The target is an NAD(P)-binding domain-containing protein from Mesangiospermae.

Target sequence: MLLFHGNLDQFYKADRGAHNYYLEKGIVDGRPDHILNLIHYEDAASLSVAIMKKKFRGQIYLGCDDHPLSRQEMMDLVNKSGKFSKKFDKFTGTDGPLGKRLSNTRTRQEVGWEPKYPSFARFLESRI

Starting minibinder: MSDEDVYRIIFDPDDPGGRFLMIINGKIVGLDVELKEGESDEELKERILKKIIELIEELKKEKQ

Predicted structure:
Amino acid sequence: MLLFHGNLDQFYKADRGAHNYYLEKGIVDGRPDHILNLIHYEDAASLSVAIMKKKFRGQIYLGCDDHPLSRQEMMDLVNKSGKFSKKFDKFTGTDGPLGKRLSNTRTRQEVGWEPKYPSFARFLESRI
Amino acid sequence: MSDEDVYRIIFDPDDPGGRFLMIINGKIVGLDVELKEGESDEELKERILKKIIELIEELKKEKQ
């Protein structure tokens, strides 16, 4: 069984995900220190294949990369990368949930799966 | 978003069709994937990738 932690915005690829939404808005009313547990769409798919092929039973796995980061950290990486036509301006919110930092260590060890993109930073270093 | 938005995927080992159950925004959602004879892991991954993208986009429309 595979777990994807967080909300609909935890899944990403180059042109989809929270980073793309924030870039389009430029200024976002959300707290900058909220923690995201991201996973690239390709990694979500490969983890699903691994679970299906190994026929694990009655198990709950966390489906996230191993590098949780704040909204601010994510957008700092986006701005620094030079890979987007827009720059993100700022978060203006001061309230809301902080989120939790999750680990994919059990998923990697028990499923025998490794993400192609172990972090959002590693994704941005890739040619996509 | 709150901590209740944590997602889960529940595999049903008695479903030979390779059905996955996911918990996204507190909702149990299914992803049906049929295994095909002669299909490579990479081909299966690409099919699942497309299904996950479609599912997430559909769920985003429902949230709007």
């Amino acid at each position: 069984m595979l777990l994807f932690h967080g909300n609909l915005d935890q899944f990403y690829k180059a042109d989809r995900g929270a980073h793309n939404y924030y870039l389009e808005k430029g200024i976002v009313d959300g707290r900058p220190d909220h923690i995201l547990n991201l996973i690239h769409y390709e990694d979500a798919a490969s983890l699903s294949v691994a679970i299906m092929k190994k026929k694990f039973r009655g198990q709950i796995y966390l489906g996230c990369d191993d590098h949780p980061l704040s909204r601010q950290e994510m957008m700092d990486l986006v701005n620094k990368s030079g890979k987007f036509s827009k720059k993100f301006d700022k978060f203006t919110g001061t309230d809301g949930p902080l989120g939790k930092r999750l680990s994919n260590t059990r998923t990697r060890q028990e499923v025998g799966w490794e993400p192609k993109y172990p972090s959002f930073a590693r994704f941005l270093e890739s040619r996509i | 978003m709150s901590d209740e938005d944590v997602y889960r995927i529940i595999f049903d080992p008695d479903d030979p069709g390779g059905r996955f159950l996911m918990i996204i925004n507190g909702k149990i959602v299914g992803l049906d994937v049929e295994l095909k004879e002669g299909e490579s892991d990479e081909e299966l991954k690409e099919r699942i990738l497309k299904k996950i993208i479609e599912l997430i986009e559909e769920l985003k429309k429902e949230k709007q």

All structures and outcomes here come from computation, and none is measured experimentally.

The predicted effect of the first edit, V6T, is that binding gets neither stronger nor weaker. The binder's loop residue Val6 only grazes target His5 and Gly6, while the similarly sized threonine settles against that histidine. Nearby, binder Ile9 and Phe11 lose some packing, though the latter picks up target Met52. The starting design remains the running best.

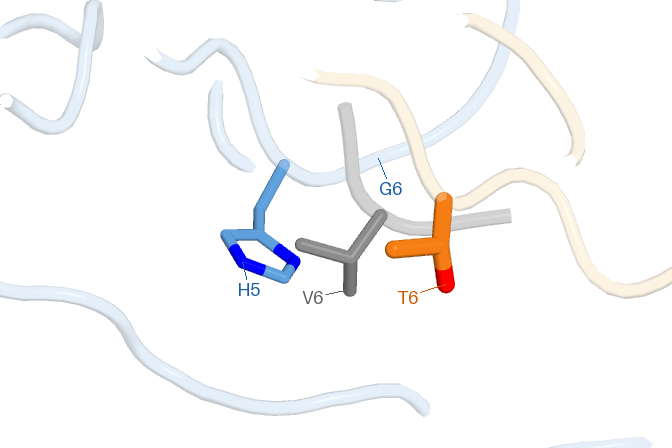
V6T beside target His5 and Gly6, with the old side chain in gray, the new one in orange and target residues in blue. Only one of the repeated predictions is pictured each time, with dashes for its possible hydrogen bonds; the text counts only contacts that most of the models share.

Against the running best, the S2R and I9L candidate roughly ties on predicted affinity. Binder position 2, in a loop, has no lasting contact either way. On the binder's first strand, Leu9 leaves target Leu2 for Leu47 and Ile51 and forms backbone hydrogen bonds with target Leu3 and Tyr61. The new contacts bring no net gain, and neither edit is kept.

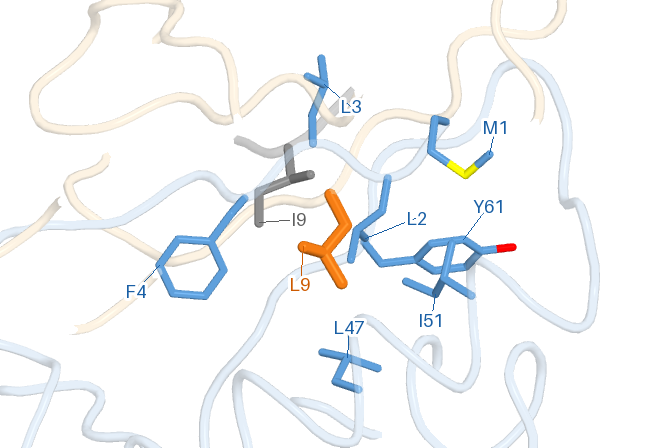
I9L with target Leu2, Leu3, Phe4, Leu47, Ile51 and Tyr61.

With I10V, I23L and I48L, binding is expected to stay level with the running best. Binder Val10 has no stable contact, while Leu23 on the binder's second strand meets target Leu3 and the backbone of Phe4. In the binder helix, Leu48 keeps target Ser48 and trades Ala45 for Val49. These conservative swaps seem mainly to redistribute contacts, and they are dropped.

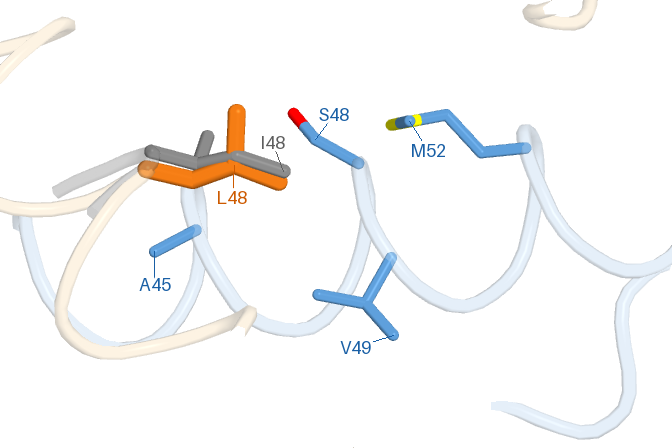
I48L with target Ala45, Ser48, Val49 and Met52.

When it comes to D5G, modelled binding stays about where it was. The binder's loop residue Asp5 has no regular partner, and glycine merely brushes target Gly6 and Asn7, so little appears to depend on this side chain in the present pose. The edit is not kept.

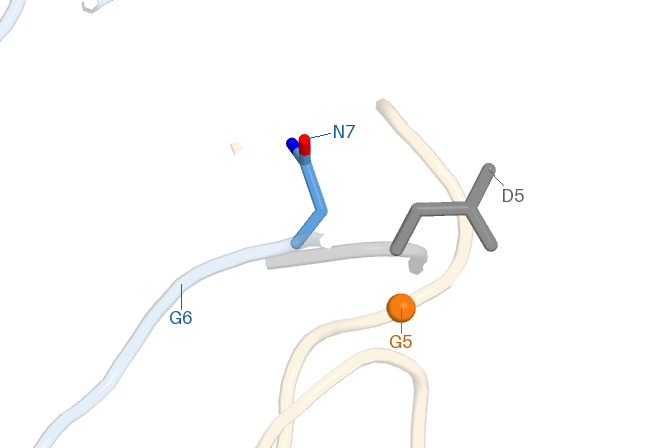
D5G near target Gly6 and Asn7.

In this model, D5N, F11L and N25D appear to leave the binder better at binding the target. Binder Phe11 lay against target Met1, Ile51, Lys55 and Phe56; the smaller leucine rests on target Arg57 and pairs its backbone with Gly58. Binder Asn5 gains a backbone hydrogen bond to target Asn7, which binder Asp25 now only skims. Binder Tyr7 adds backbone bonds to target Gln10 and Gly63, and binder Val6 reaches target Leu102. The first strand seems to have reseated with better backbone pairing, although no single edit can be credited. All three enter the running best.

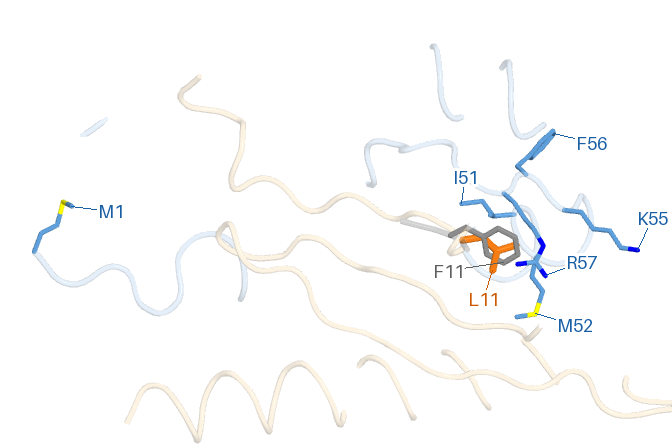
F11L with target Met1, Ile51, Met52, Lys55, Phe56 and Arg57.

The likely effect of Y7F with I48L is little change in predicted binding. Binder Phe7 retains tyrosine's backbone bonds and its packing against target Phe11, Ile39 and Gly63, suggesting that the hydroxyl is dispensable. Binder Leu48 again adds target Val49 without evident benefit. The running best is unchanged.

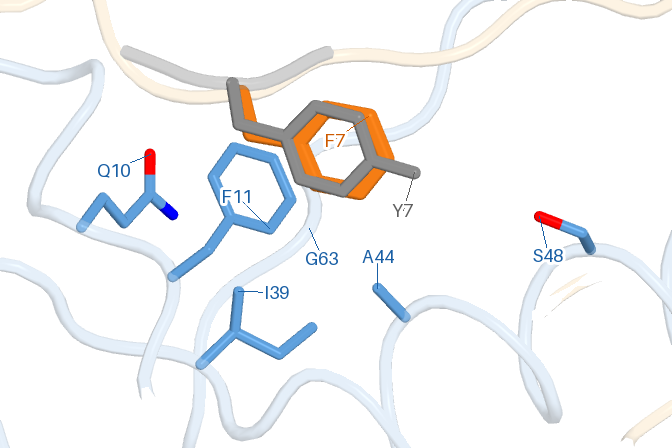
Y7F with target Gln10, Phe11, Ile39 and Gly63.

Against the running best, the F20S candidate loses on predicted affinity. Phe20, on the binder's second strand, covers Ser48, Ile51 and Met52 of a target helix, whereas serine scarcely reaches that methionine. The pose shifts, and binder Val6 and Tyr7 lose contacts. A small polar side chain probably cannot replace the ring on this largely nonpolar patch, so phenylalanine stays.

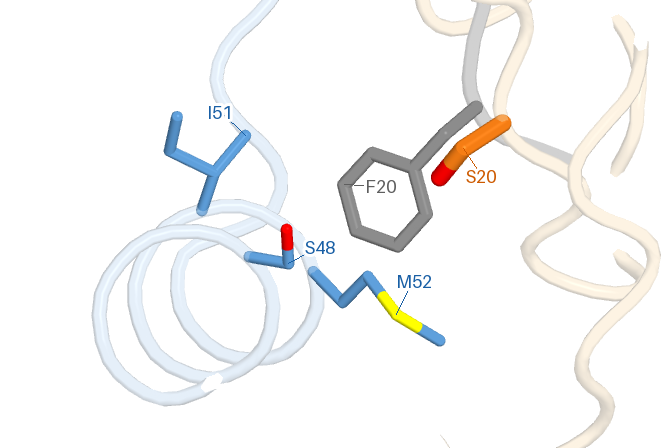
F20S with target Ser48, Ile51 and Met52.

Once D3W, I9F and L49I are made, binding is expected to decrease relative to the running best. Binder Ile9 sat against target Ser48 and Ile51 and paired with the backbone of Tyr61; phenylalanine keeps none of this, and the pose moves. Binder Trp3 finds no partner, while binder Ile49 holds target Tyr41 and adds Ala45. The ring at position 9 may be too bulky for the strand's seat, but it is not tested alone. All three are discarded.

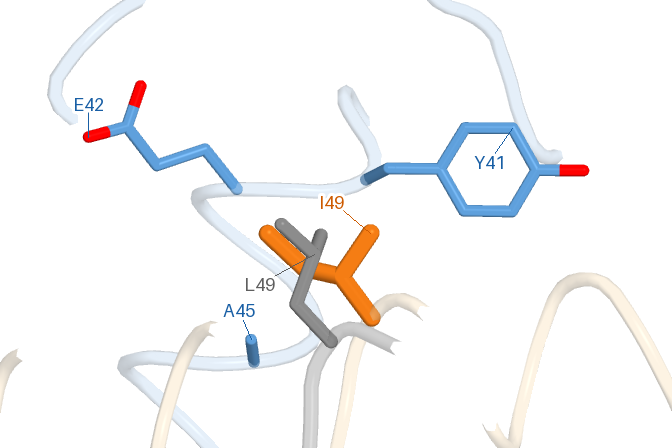
L49I with target Tyr41, Glu42 and Ala45.

As for N5I, I9V and I56V, computed binding gets worse. Binder Ile5 exchanges the bond to target Asn7 for contact with Leu102. Binder Val9 leaves target Ser48 and Ile51, and its backbone pairs with target Gly58 and Gln59 instead of Tyr61, which suggests a strand slipping out of register. In the binder helix, the shorter Val56 no longer reaches target Leu8. None is carried forward.

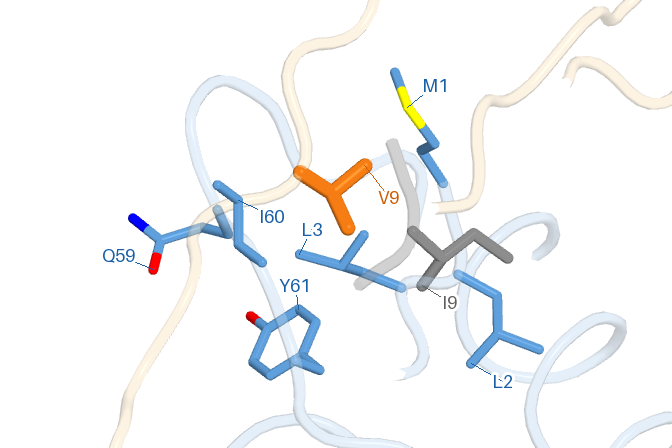
I9V with target Leu2, Gln59, Ile60 and Tyr61, the old binder overlaid on the new pose.

In this model, F20N and I24Q appear to make the binder worse at binding. Both put polar amides on the second strand, and neither holds a contact: position 20 gives up target Ser48, Ile51 and Met52, and position 24 gives up target Asn7 and Leu8. The pose shifts, as it does with F20S, consistent with a need for hydrophobic bulk there. The candidate is set aside.

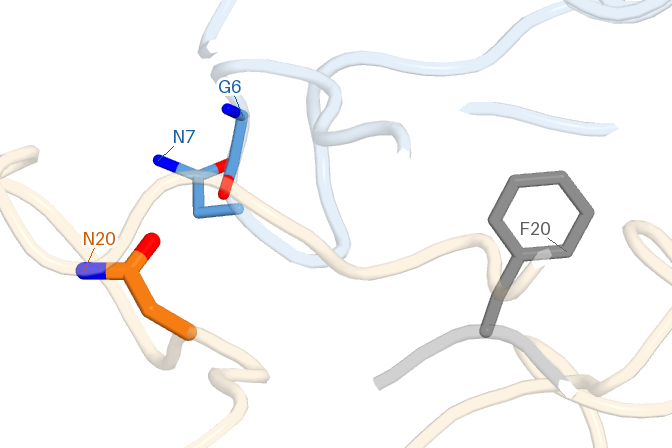
F20N with target Gly6 and Asn7, the old binder superimposed on the new pose.

The expected effect of G17Q and L35V, both in loops, is that binding gets weaker. Binder Gln17 loses glycine's faint touch on target Arg57, and binder Val35 all but withdraws from target Met52. Binder Ile10 and Leu11 also lose packing around target Arg57 to Ile60. Either valine's shorter reach or the loss of glycine's backbone freedom could be responsible. Neither edit is kept.

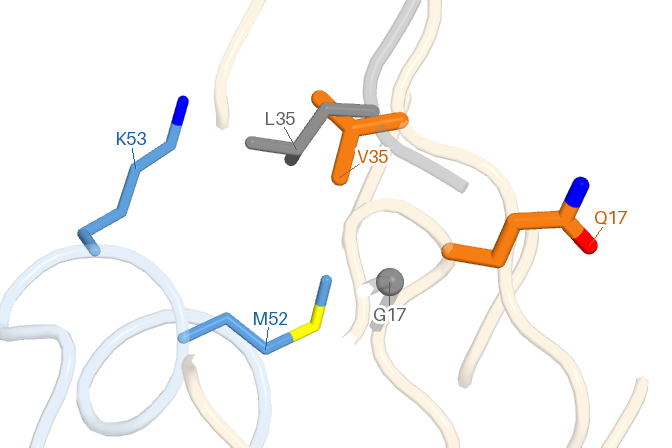
L35V and G17Q, with target Met52 and Lys53.

Against the running best, the Y7F and M22Y candidate wins on predicted affinity. Met22 on the binder's second strand had no persistent contact, but tyrosine hydrogen-bonds to target Ser48. Binder Phe7 loses the bond to target Gln10, keeps target Phe11, Ile39 and Gly63, and adds Ala44. Since Y7F tied when paired with I48L, the new bond to a hydroxyl amid nonpolar surface is a plausible source of the gain, though M22Y is never isolated. Both edits join the running best.

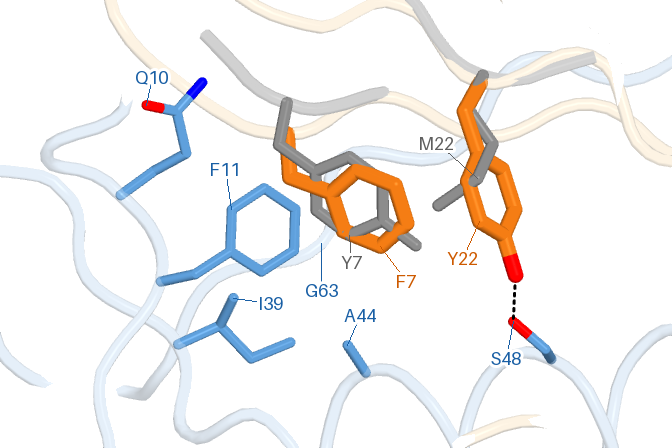
Y7F and M22Y with target Phe11, Ile39, Ala44, Ser48 and Gly63.

With N5H, I10H and E57Y in place, binding is expected to decrease. Binder His5 remains peripheral, and binder His10 meets the same target residues as isoleucine, Gly58, Gln59 and Ile60, though with a more polar side chain. In the binder helix, Tyr57 forfeits glutamate's salt bridge to target Arg16. That lost charge pair may explain the decline, but the edits are not separated, and all are dropped.

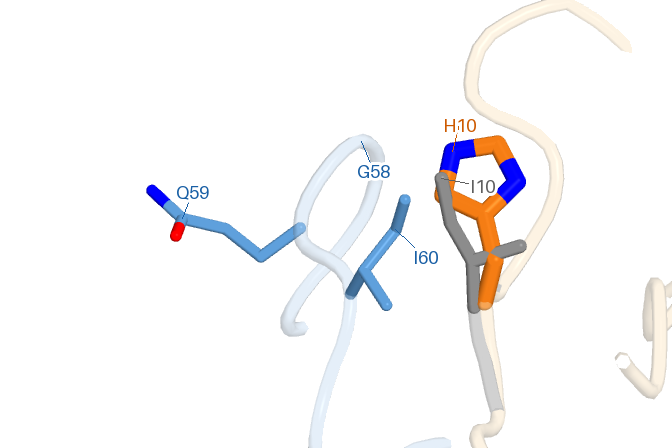
I10H with target Gly58, Gln59 and Ile60.

When it comes to N5G, predicted binding gets better. Both asparagine and glycine only skirt target Gln10 and Asn37, but neighboring binder Val6 now makes a backbone hydrogen bond to that glutamine, while some packing is lost elsewhere. Glycine may let the loop bend into this arrangement. It brought no gain in the starting design, so its value seems to depend on the reseated strand. This candidate becomes the running best.

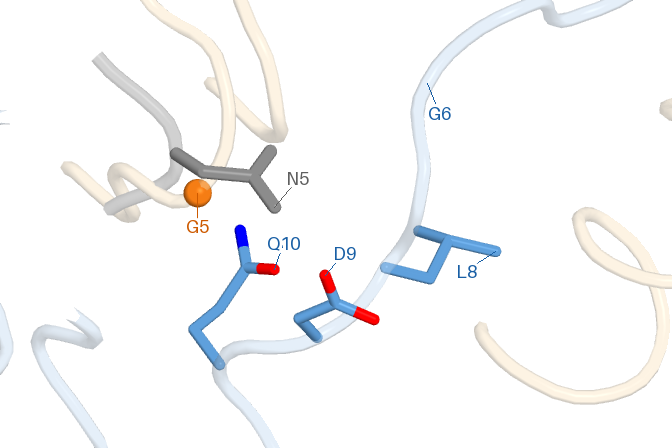
N5G near target Gly6, Leu8, Asp9 and Gln10.

In this model, L35I appears to leave the binder no better or worse at binding. Either isomer lies against target Met52 from this binder loop, presumably offering equivalent nonpolar cover. Leucine is retained.

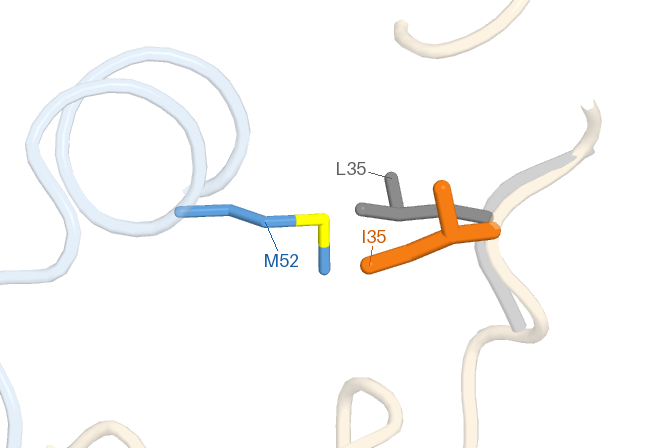
L35I beside target Met52.

The likely effect of R8K, F20V and L35I is that predicted binding gets weaker. On the binder's first strand, Lys8 preserves arginine's contacts with target Ile60 and Leu62, and binder Ile35 touches target Met52 and Lys53. Binder Val20 keeps target Met52 but loses Ser48 and Ile51. With L35I neutral alone, the missing ring is the likeliest cause, suggesting that position 20 needs size as well as hydrophobicity. The running best stands.

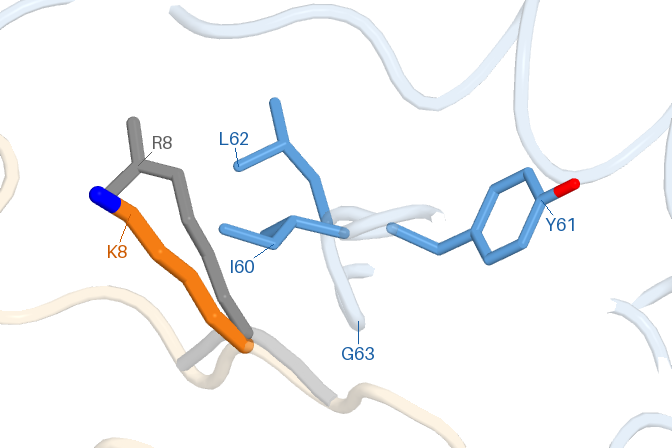
R8K with target Ile60, Tyr61, Leu62 and Gly63.

Once G5D, R8I and I56Y are introduced, binding is expected to fall below that of the running best. Binder Asp5 makes only glancing contacts, and binder Ile8 keeps target Leu62 but loses Ile60. Binder Tyr56 retains target Phe11 and Tyr41 and adds hydrogen bonds to Leu8, Asp9 and Gln10. The contacts alone do not explain the decline, though losing the flexible glycine may contribute. These edits are not kept.

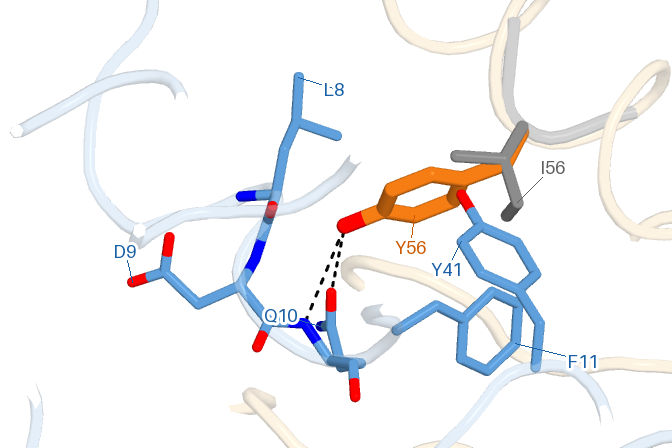
I56Y with target Leu8, Asp9, Gln10, Phe11 and Tyr41.

The overall best is the N5G candidate, which differs from the start by D5G, Y7F, F11L, M22Y and N25D. It is predicted to bind far better than the starting design, with a confidently modelled interface.

Final sequence: MSDEGVFRIILDPDDPGGRFLYIIDGKIVGLDVELKEGESDEELKERILKKIIELIEELKKEKQ

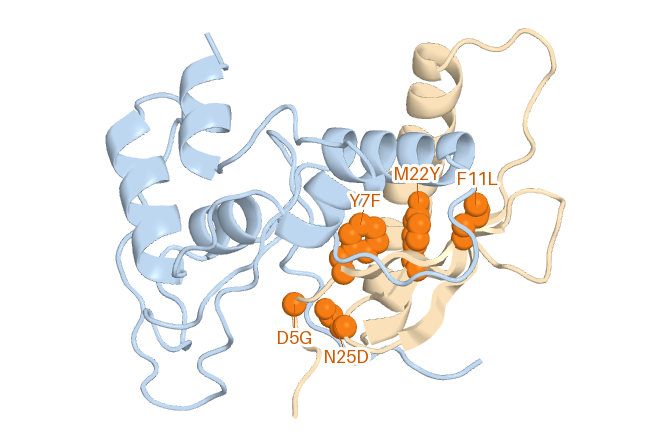
The final complex, with the target in pale blue, the binder in pale orange and side chains that differ from the start as orange spheres.

The predictions favor a binder whose first strand pairs with the target backbone, joining binder positions 7, 9 and 11 to target Gly63, Tyr61 and Gly58. That strand carries an aromatic ring at 7 and medium aliphatic side chains at 9 and 11, with glycine at 5 in the preceding loop. On the second strand, they favor a large hydrophobic ring at 20 over target Ile51 and Met52, and a tyrosine at 22 that reaches target Ser48. Leucine or isoleucine suits binder position 35.

The favored binder helix lays aliphatic side chains at 48, 49, 52, 53 and 56 around target Phe11, Tyr41 and Ala45. Binder Asp41, Lys45 and Glu57 pair with target Lys53, Glu42 and Arg16, respectively, though only the last pair is probed by an edit.

The clearest thing to avoid is a small or polar residue at binder position 20. Less certainly, because the edits come in groups, the predictions also disfavor phenylalanine or valine at 9, valine at 35, and loss of the negative charge at 57.